Client: The target is an endonuclease, with this sequence: MTAPRILGVAVASGRVGYVLLAGSTLKDWHVSYTASKSPAKAAELAQKWINQLEPDILVSEKVENAAKKSKRTKEIISAIARTAEHNYLLDVSVVRAHDYANKYEEASALAKQYPEIQAWLPKKRRFFDNEPRNTVLFEALSFADSVRRGGTVGLASMMG

My starting design is this minibinder: MSEIERMERKRDLKQDIKDLKIELADLEEQIENGYFGEFFDFKMRLKKEVAKDLAEAKRQLAEVEQ

The two are predicted to dock like this:
Amino acid sequence: MTAPRILGVAVASGRVGYVLLAGSTLKDWHVSYTASKSPAKAAELAQKWINQLEPDILVSEKVENAAKKSKRTKEIISAIARTAEHNYLLDVSVVRAHDYANKYEEASALAKQYPEIQAWLPKKRRFFDNEPRNTVLFEALSFADSVRRGGTVGLASMMG
Amino acid sequence: MSEIERMERKRDLKQDIKDLKIELADLEEQIENGYFGEFFDFKMRLKKEVAKDLAEAKRQLAEVEQ
Repeated sequence: MTAPRILGVAVASGRVGYVLLAGSTLKDWHVSYTASKSPAKAAELAQKWINQLEPDILVSEKVENAAKKSKRTKEIISAIARTAEHNYLLDVSVVRAHDYANKYEEASALAKQYPEIQAWLPKKRRFFDNEPRNTVLFEALSFADSVRRGGTVGLASMMG
Repeated sequence: MSEIERMERKRDLKQDIKDLKIELADLEEQIENGYFGEFFDFKMRLKKEVAKDLAEAKRQLAEVEQ
């Protein structure tokens, strides 16, 4: 059985992060500032990522439950998800609780599990001041990891 | 273009340049320090694209400042 290729995508103010998991292996990651400039730019860049990374699954945040995200951020998430649908990918939406302290603890745990990304882990001082730019990477990794571990939260909500 | 619109455009372009410099530095670090695999050529192309976007943003800022 070939391990699924899971492209996790997260959107925050002014940036979009992605990660690619192949099974339990972190293969690639990136933070794009250009993809956050408009829904059209997000779709264009997402198409390039899909073409190159060849994922089976795209996972993003469920916009209905992203209460702390702006309208613009939600529009960018939706544009990326729609691009996945146009490419016949399995498009998964996941729910996430957002807590500033929980984000750092989660990022630290994920960096231990996926040591390839350890150097991108935000430092506590930067995390204290403002949300570090790399937090969006670990959000994307959290989404992809949740699908890898069980694959069911977003699928269950879609099936229900 | 009004003076307010010119000032806002300059501010936006300066922020874009700052962001693109960070993105480029992250790609360079990723390429140099830990990225081995099938996506190396892709990361090199991303680096080229970001560098091109950075150069264009600088060009646009120079035009607004004329």

Consultant: Every structure and binding change here is computed, from how a structure prediction model rates each mutant's interface, and none is measured.

Client: What does Y35N do? The binder's Tyr35, in the loop between its helices, hydrogen-bonds to the backbone of the target's Lys27.

Consultant: Predicted binding is unchanged, so the start remains the working design. Asn35 makes no lasting contact, but the binder's Phe36 settles against the target's Asp28 and Trp29, perhaps compensating.

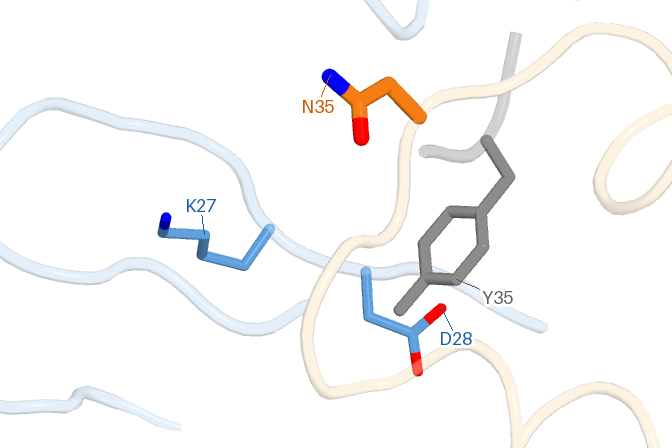
Y35N near the target's Lys27 and Asp28, with the old side chain gray, the new one orange and target residues blue. Here and below, any dashes link polar atoms that lie close in one sampled model; only those that persist from model to model count as bonds in the text.

Client: And D26M with Q30M, in the first helix? Asp26 forms a salt bridge with the target's Arg133. Gln30 lies against the target's Trp29 and Trp120 and hydrogen-bonds to the Trp29 backbone.

Consultant: Computed binding holds level, and neither swap is kept. Met26 meets the target's Val31 and Trp120, while Met30 still touches both tryptophans. Nonpolar contact may offset the lost polar bonds.

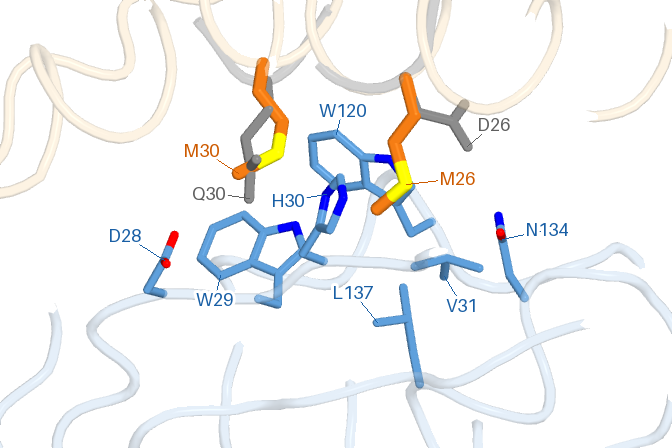
D26M and Q30M near the target's Trp29, Val31 and Trp120.

Client: What about D16E with E23V, in the same helix? Asp16 pairs with the target's Lys37. Glu23 lies along the target's His30, Ser32 and Tyr33, hydrogen-bonding to His30 and the Tyr33 backbone.

Consultant: Predicted binding is far weaker, so both are dropped. Glu16 keeps the salt bridge, but Val23 touches only Tyr33. I suspect the lost hydrogen bonds, though this pair cannot assign blame.

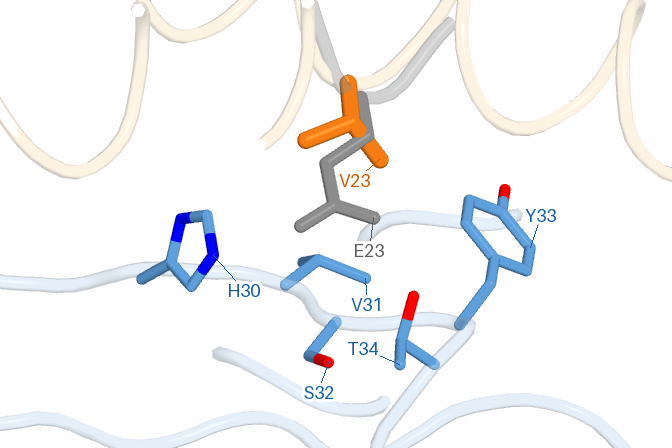
E23V beside the target's His30, Ser32 and Tyr33.

Client: How does E29D fare? The binder's Glu29, in the first helix, has no stable contact.

Consultant: It makes no real difference to computed binding and is left out. The shorter Asp29 only grazes the target's Trp120.

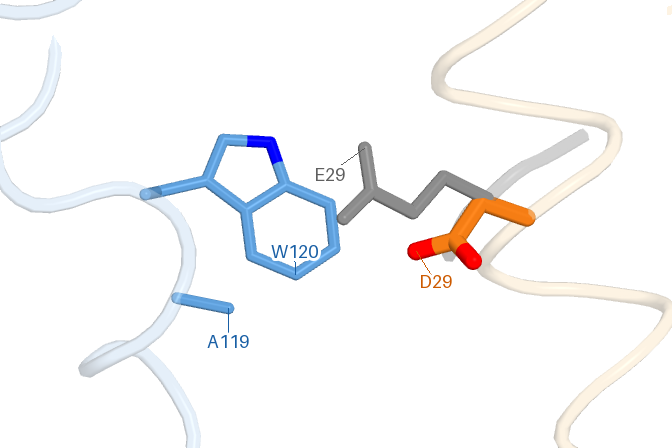
E29D near the target's Ala119 and Trp120.

Client: What of L46Q? Leu46, in the binder's second helix, rests against the target's His30.

Consultant: Computed binding goes up, and this becomes the working design. Gln46 keeps that contact and hydrogen-bonds to the target's Tyr18, so an amide may suit these polar rings better than leucine does. Meanwhile, the binder's Tyr35 and Glu38 lose their bonds to the target's Lys27.

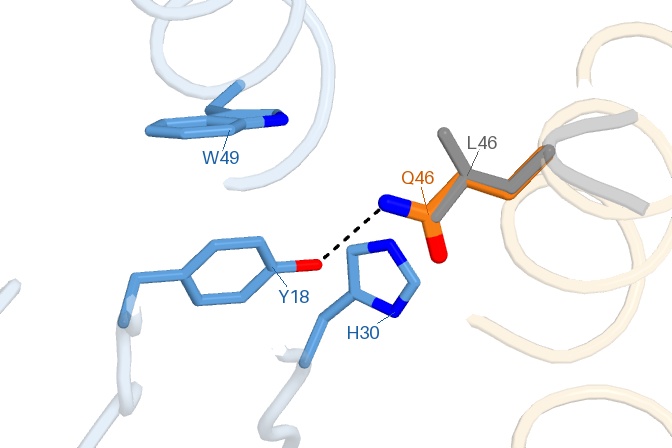
L46Q with the target's Tyr18, His30 and Trp49.

Client: And E23V alone? Glu23 still hydrogen-bonds to the target's His30 and the Tyr33 backbone.

Consultant: Predicted binding is weaker, so Glu23 stays. Val23 merely brushes the target's His30 and Val31. Valine is short and its side chain cannot hydrogen-bond, which probably explains this loss and at least part of the earlier one.

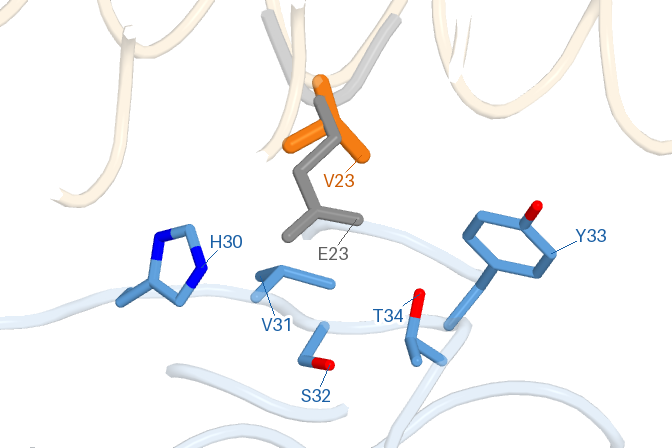
E23V along the target's His30 through Thr34.

Client: What happens with F36A? In the working design, the loop's Phe36 leans on the target's Asp28 and Trp29.

Consultant: This mutant has stronger predicted binding and is carried forward. Ala36 makes no steady contact itself. However, the binder's Tyr35 now lies against the target's Trp29 and Trp120, and its Glu38 regains the salt bridge to the target's Lys27. Removing the bulky ring seems to let the loop sit better.

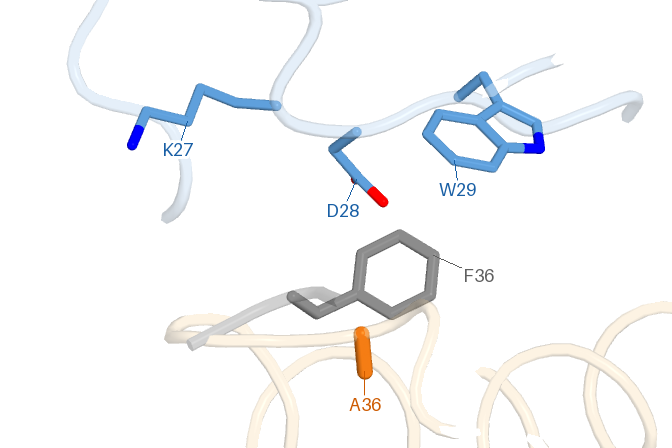
F36A near the target's Lys27, Asp28 and Trp29.

Client: What about Q30M by itself? Gln30 touches the target's Trp29 and Trp120 and bonds to the Trp29 backbone.

Consultant: Computed binding stays put, and so does Gln30. Methionine gives up the hydrogen bond but still reaches both tryptophans, suggesting that bond is dispensable.

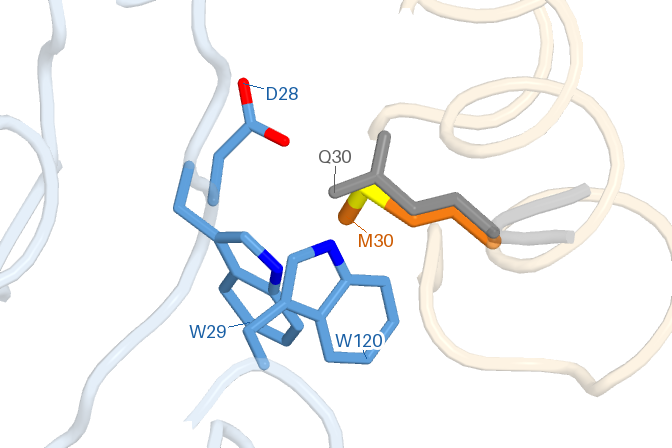
Q30M near the target's Asp28, Trp29 and Trp120.

Client: And M44K with K52R? Neither second-helix residue has a regular contact with the target.

Consultant: Predicted binding is much the same, and the pair is set aside. The new side chains don't engage the target either. A salt bridge forms between the binder's Glu49 and the target's Lys48, without evident benefit.

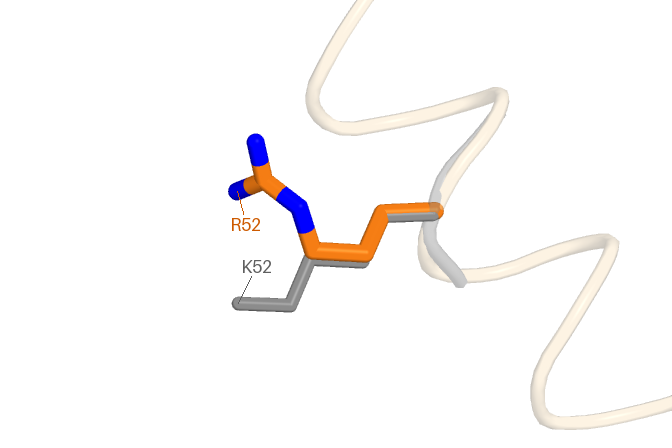
K52R, with no target residue near enough to draw.

Client: How does D16E do alone? Asp16 now touches and hydrogen-bonds to the target's Tyr33, besides pairing with Lys37.

Consultant: There is no appreciable change in computed binding, so Asp16 remains. Glu16 loses the hydrogen bond but keeps the Tyr33 contact and the salt bridge. Either acid appears to serve, which again points to Val23 in the earlier pair.

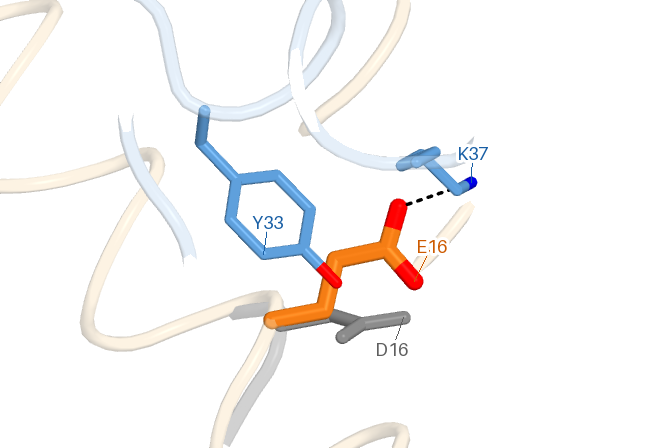
D16E with the target's Tyr33 and Lys37.

Client: What about F42T with K43L, in the second helix? Phe42 nestles against the target's Trp49, Gln52 and Leu53. Lys43 forms a salt bridge with the target's Asp28 and bonds to the Trp29 backbone.

Consultant: Computed binding goes down sharply, and the mutant is discarded. It has no reliable predicted placement, so I can't describe new contacts. Threonine may be too small for that largely nonpolar patch, and leucine cannot make lysine's polar bonds. Either or both could be responsible.

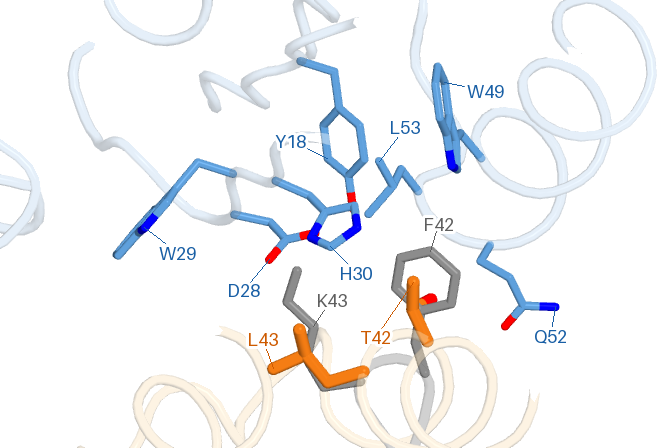
F42T and K43L laid onto the earlier design's pose, near the target's Asp28, Trp29, Trp49, Gln52 and Leu53.

Client: And D19M with E29F, in the first helix? Asp19 sits against the target's Tyr33, while Glu29 has no steady partner.

Consultant: Predicted binding is stronger, and both swaps join the working design. Met19 keeps the Tyr33 contact, and Phe29 reaches the target's Ala119 and Trp120. Nonpolar side chains plausibly suit these surfaces better than acids, but the gain can't be credited to either swap alone.

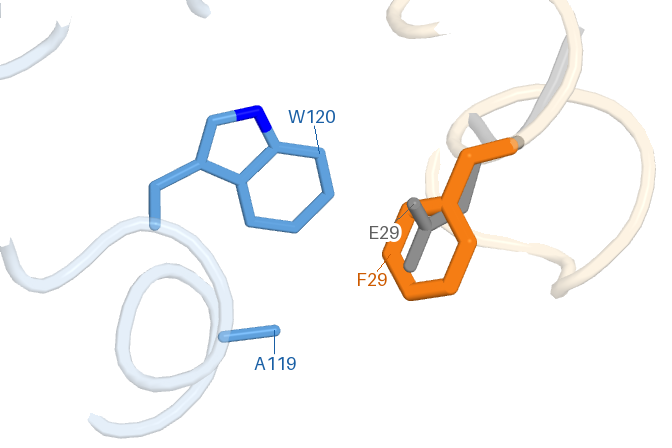
E29F beside the target's Ala119 and Trp120.

Client: What does Q30M do alongside V64L? Gln30 bonds to the target's Trp29 backbone and touches Trp120. Val64, near the binder's end, has no steady contact.

Consultant: They leave computed binding about where it was, and neither is adopted. Met30 again trades the hydrogen bond for a fit against both tryptophans, and Leu64 stays off the interface.

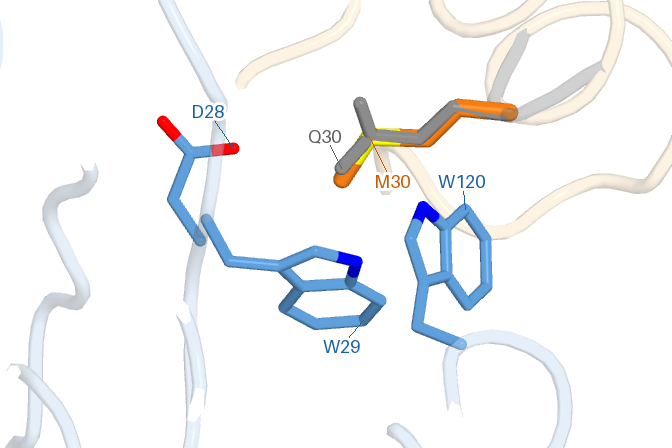
Q30M with the target's Asp28, Trp29 and Trp120.

Client: What of R45E with Q46M? The binder's Arg45 hydrogen-bonds to the target's Gln52. Its Gln46 bonds to the target's Tyr18 and touches His30.

Consultant: Predicted binding scarcely moves, so the working design stands. Glu45 has no steady partner, and Met46 keeps only His30. The binder's Phe29 also slips off the target's Ala119, and its Lys43 lies less closely against Asp28. The contacts don't explain this tolerance, and it cautions against crediting glutamine's earlier gain solely to the Tyr18 bond.

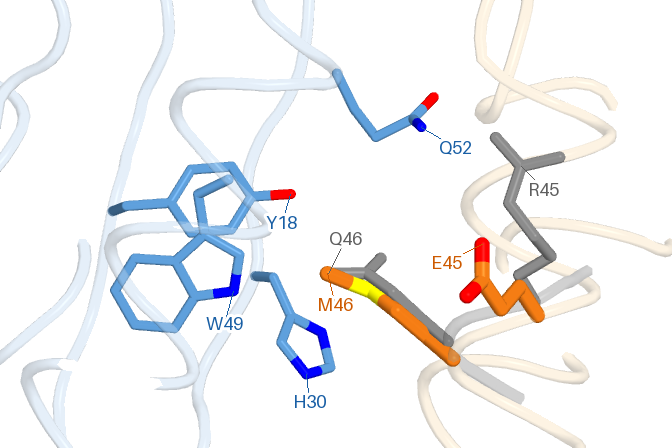
R45E and Q46M near the target's Tyr18, His30, Trp49 and Gln52.

Client: How about F42L? Phe42 covers the target's Trp49, Gln52 and Leu53.

Consultant: Computed binding is essentially unchanged, and Phe42 is retained. Leu42 loses Trp49 but holds Gln52 and Leu53. The binder's Gln30 gains a hydrogen bond to the target's Asp28, while its Arg45 loses the one to Gln52. An aromatic ring seems optional here.

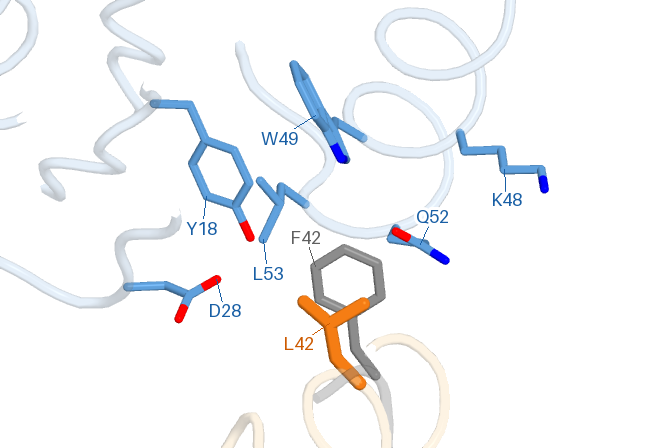
F42L near the target's Trp49, Gln52 and Leu53.

Client: And Q30N with F42M? Gln30 bonds to the target's Trp29 backbone and touches Trp120, and Phe42 has the same contacts as before.

Consultant: Predicted binding is neither stronger nor weaker, and the swaps are not kept. Asn30 touches only Trp120. Met42, like leucine, holds Gln52 and Leu53, and the binder's Arg45 again loses its bond. A sizeable nonpolar side chain appears sufficient at position 42.

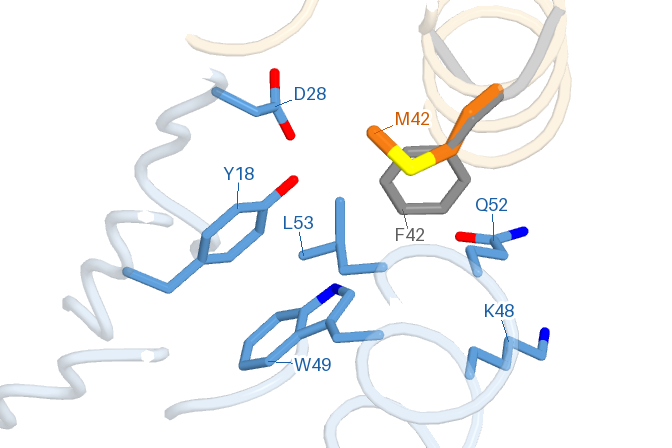
F42M near the target's Trp49, Gln52 and Leu53.

Client: What about D53S? Asp53, in the binder's second helix, hydrogen-bonds to the target's Thr34.

Consultant: Computed binding shows no real shift, so Asp53 stays. Ser53 makes no lasting contact, which suggests that bond adds little.

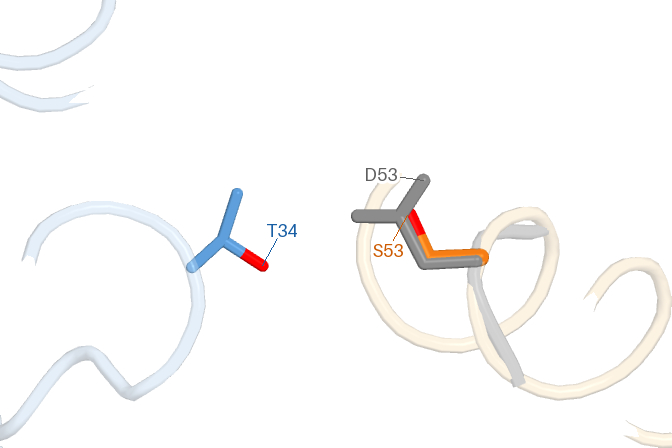
D53S near the target's Thr34.

Client: Which design comes out best overall?

Consultant: The one carrying D19M, E29F, F36A and L46Q. Its predicted binding is far stronger than the start's, and its interface is confidently modelled. Its sequence is: MSEIERMERKRDLKQDIKMLKIELADLEFQIENGYAGEFFDFKMRQKKEVAKDLAEAKRQLAEVEQ

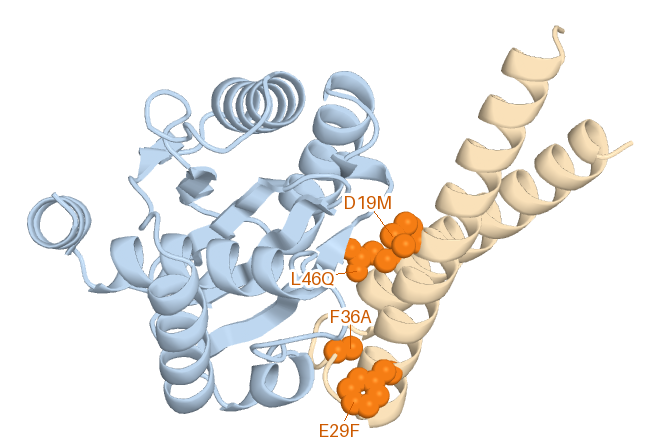
The final complex, with the target pale blue, the binder pale orange and the side chains that differ from the start as orange spheres.

Client: So what does this target want from a binder?

Consultant: On the binder's first helix, the predictions favor Glu23, hydrogen-bonded to the target's His30 and Tyr33 backbone, and either acid at 16, facing the target's Lys37. They favor nonpolar Met19 and Phe29, tested only together, against the target's Tyr33 and its Ala119 and Trp120, respectively. Position 30 accepts glutamine, methionine or asparagine, all touching Trp120.

In the binder's loop, they favor small alanine at 36, which seems to let Tyr35 reach the target's tryptophans. On the second helix, they favor a sizeable nonpolar residue at 42 against the target's Leu53, with Lys43 paired to the target's Asp28. At 46, beside the target's Tyr18 and His30, glutamine is preferred to leucine, though methionine is tolerated alongside Glu45.

They argue against valine at 23, keeping phenylalanine at 36, and combining threonine at 42 with leucine at 43.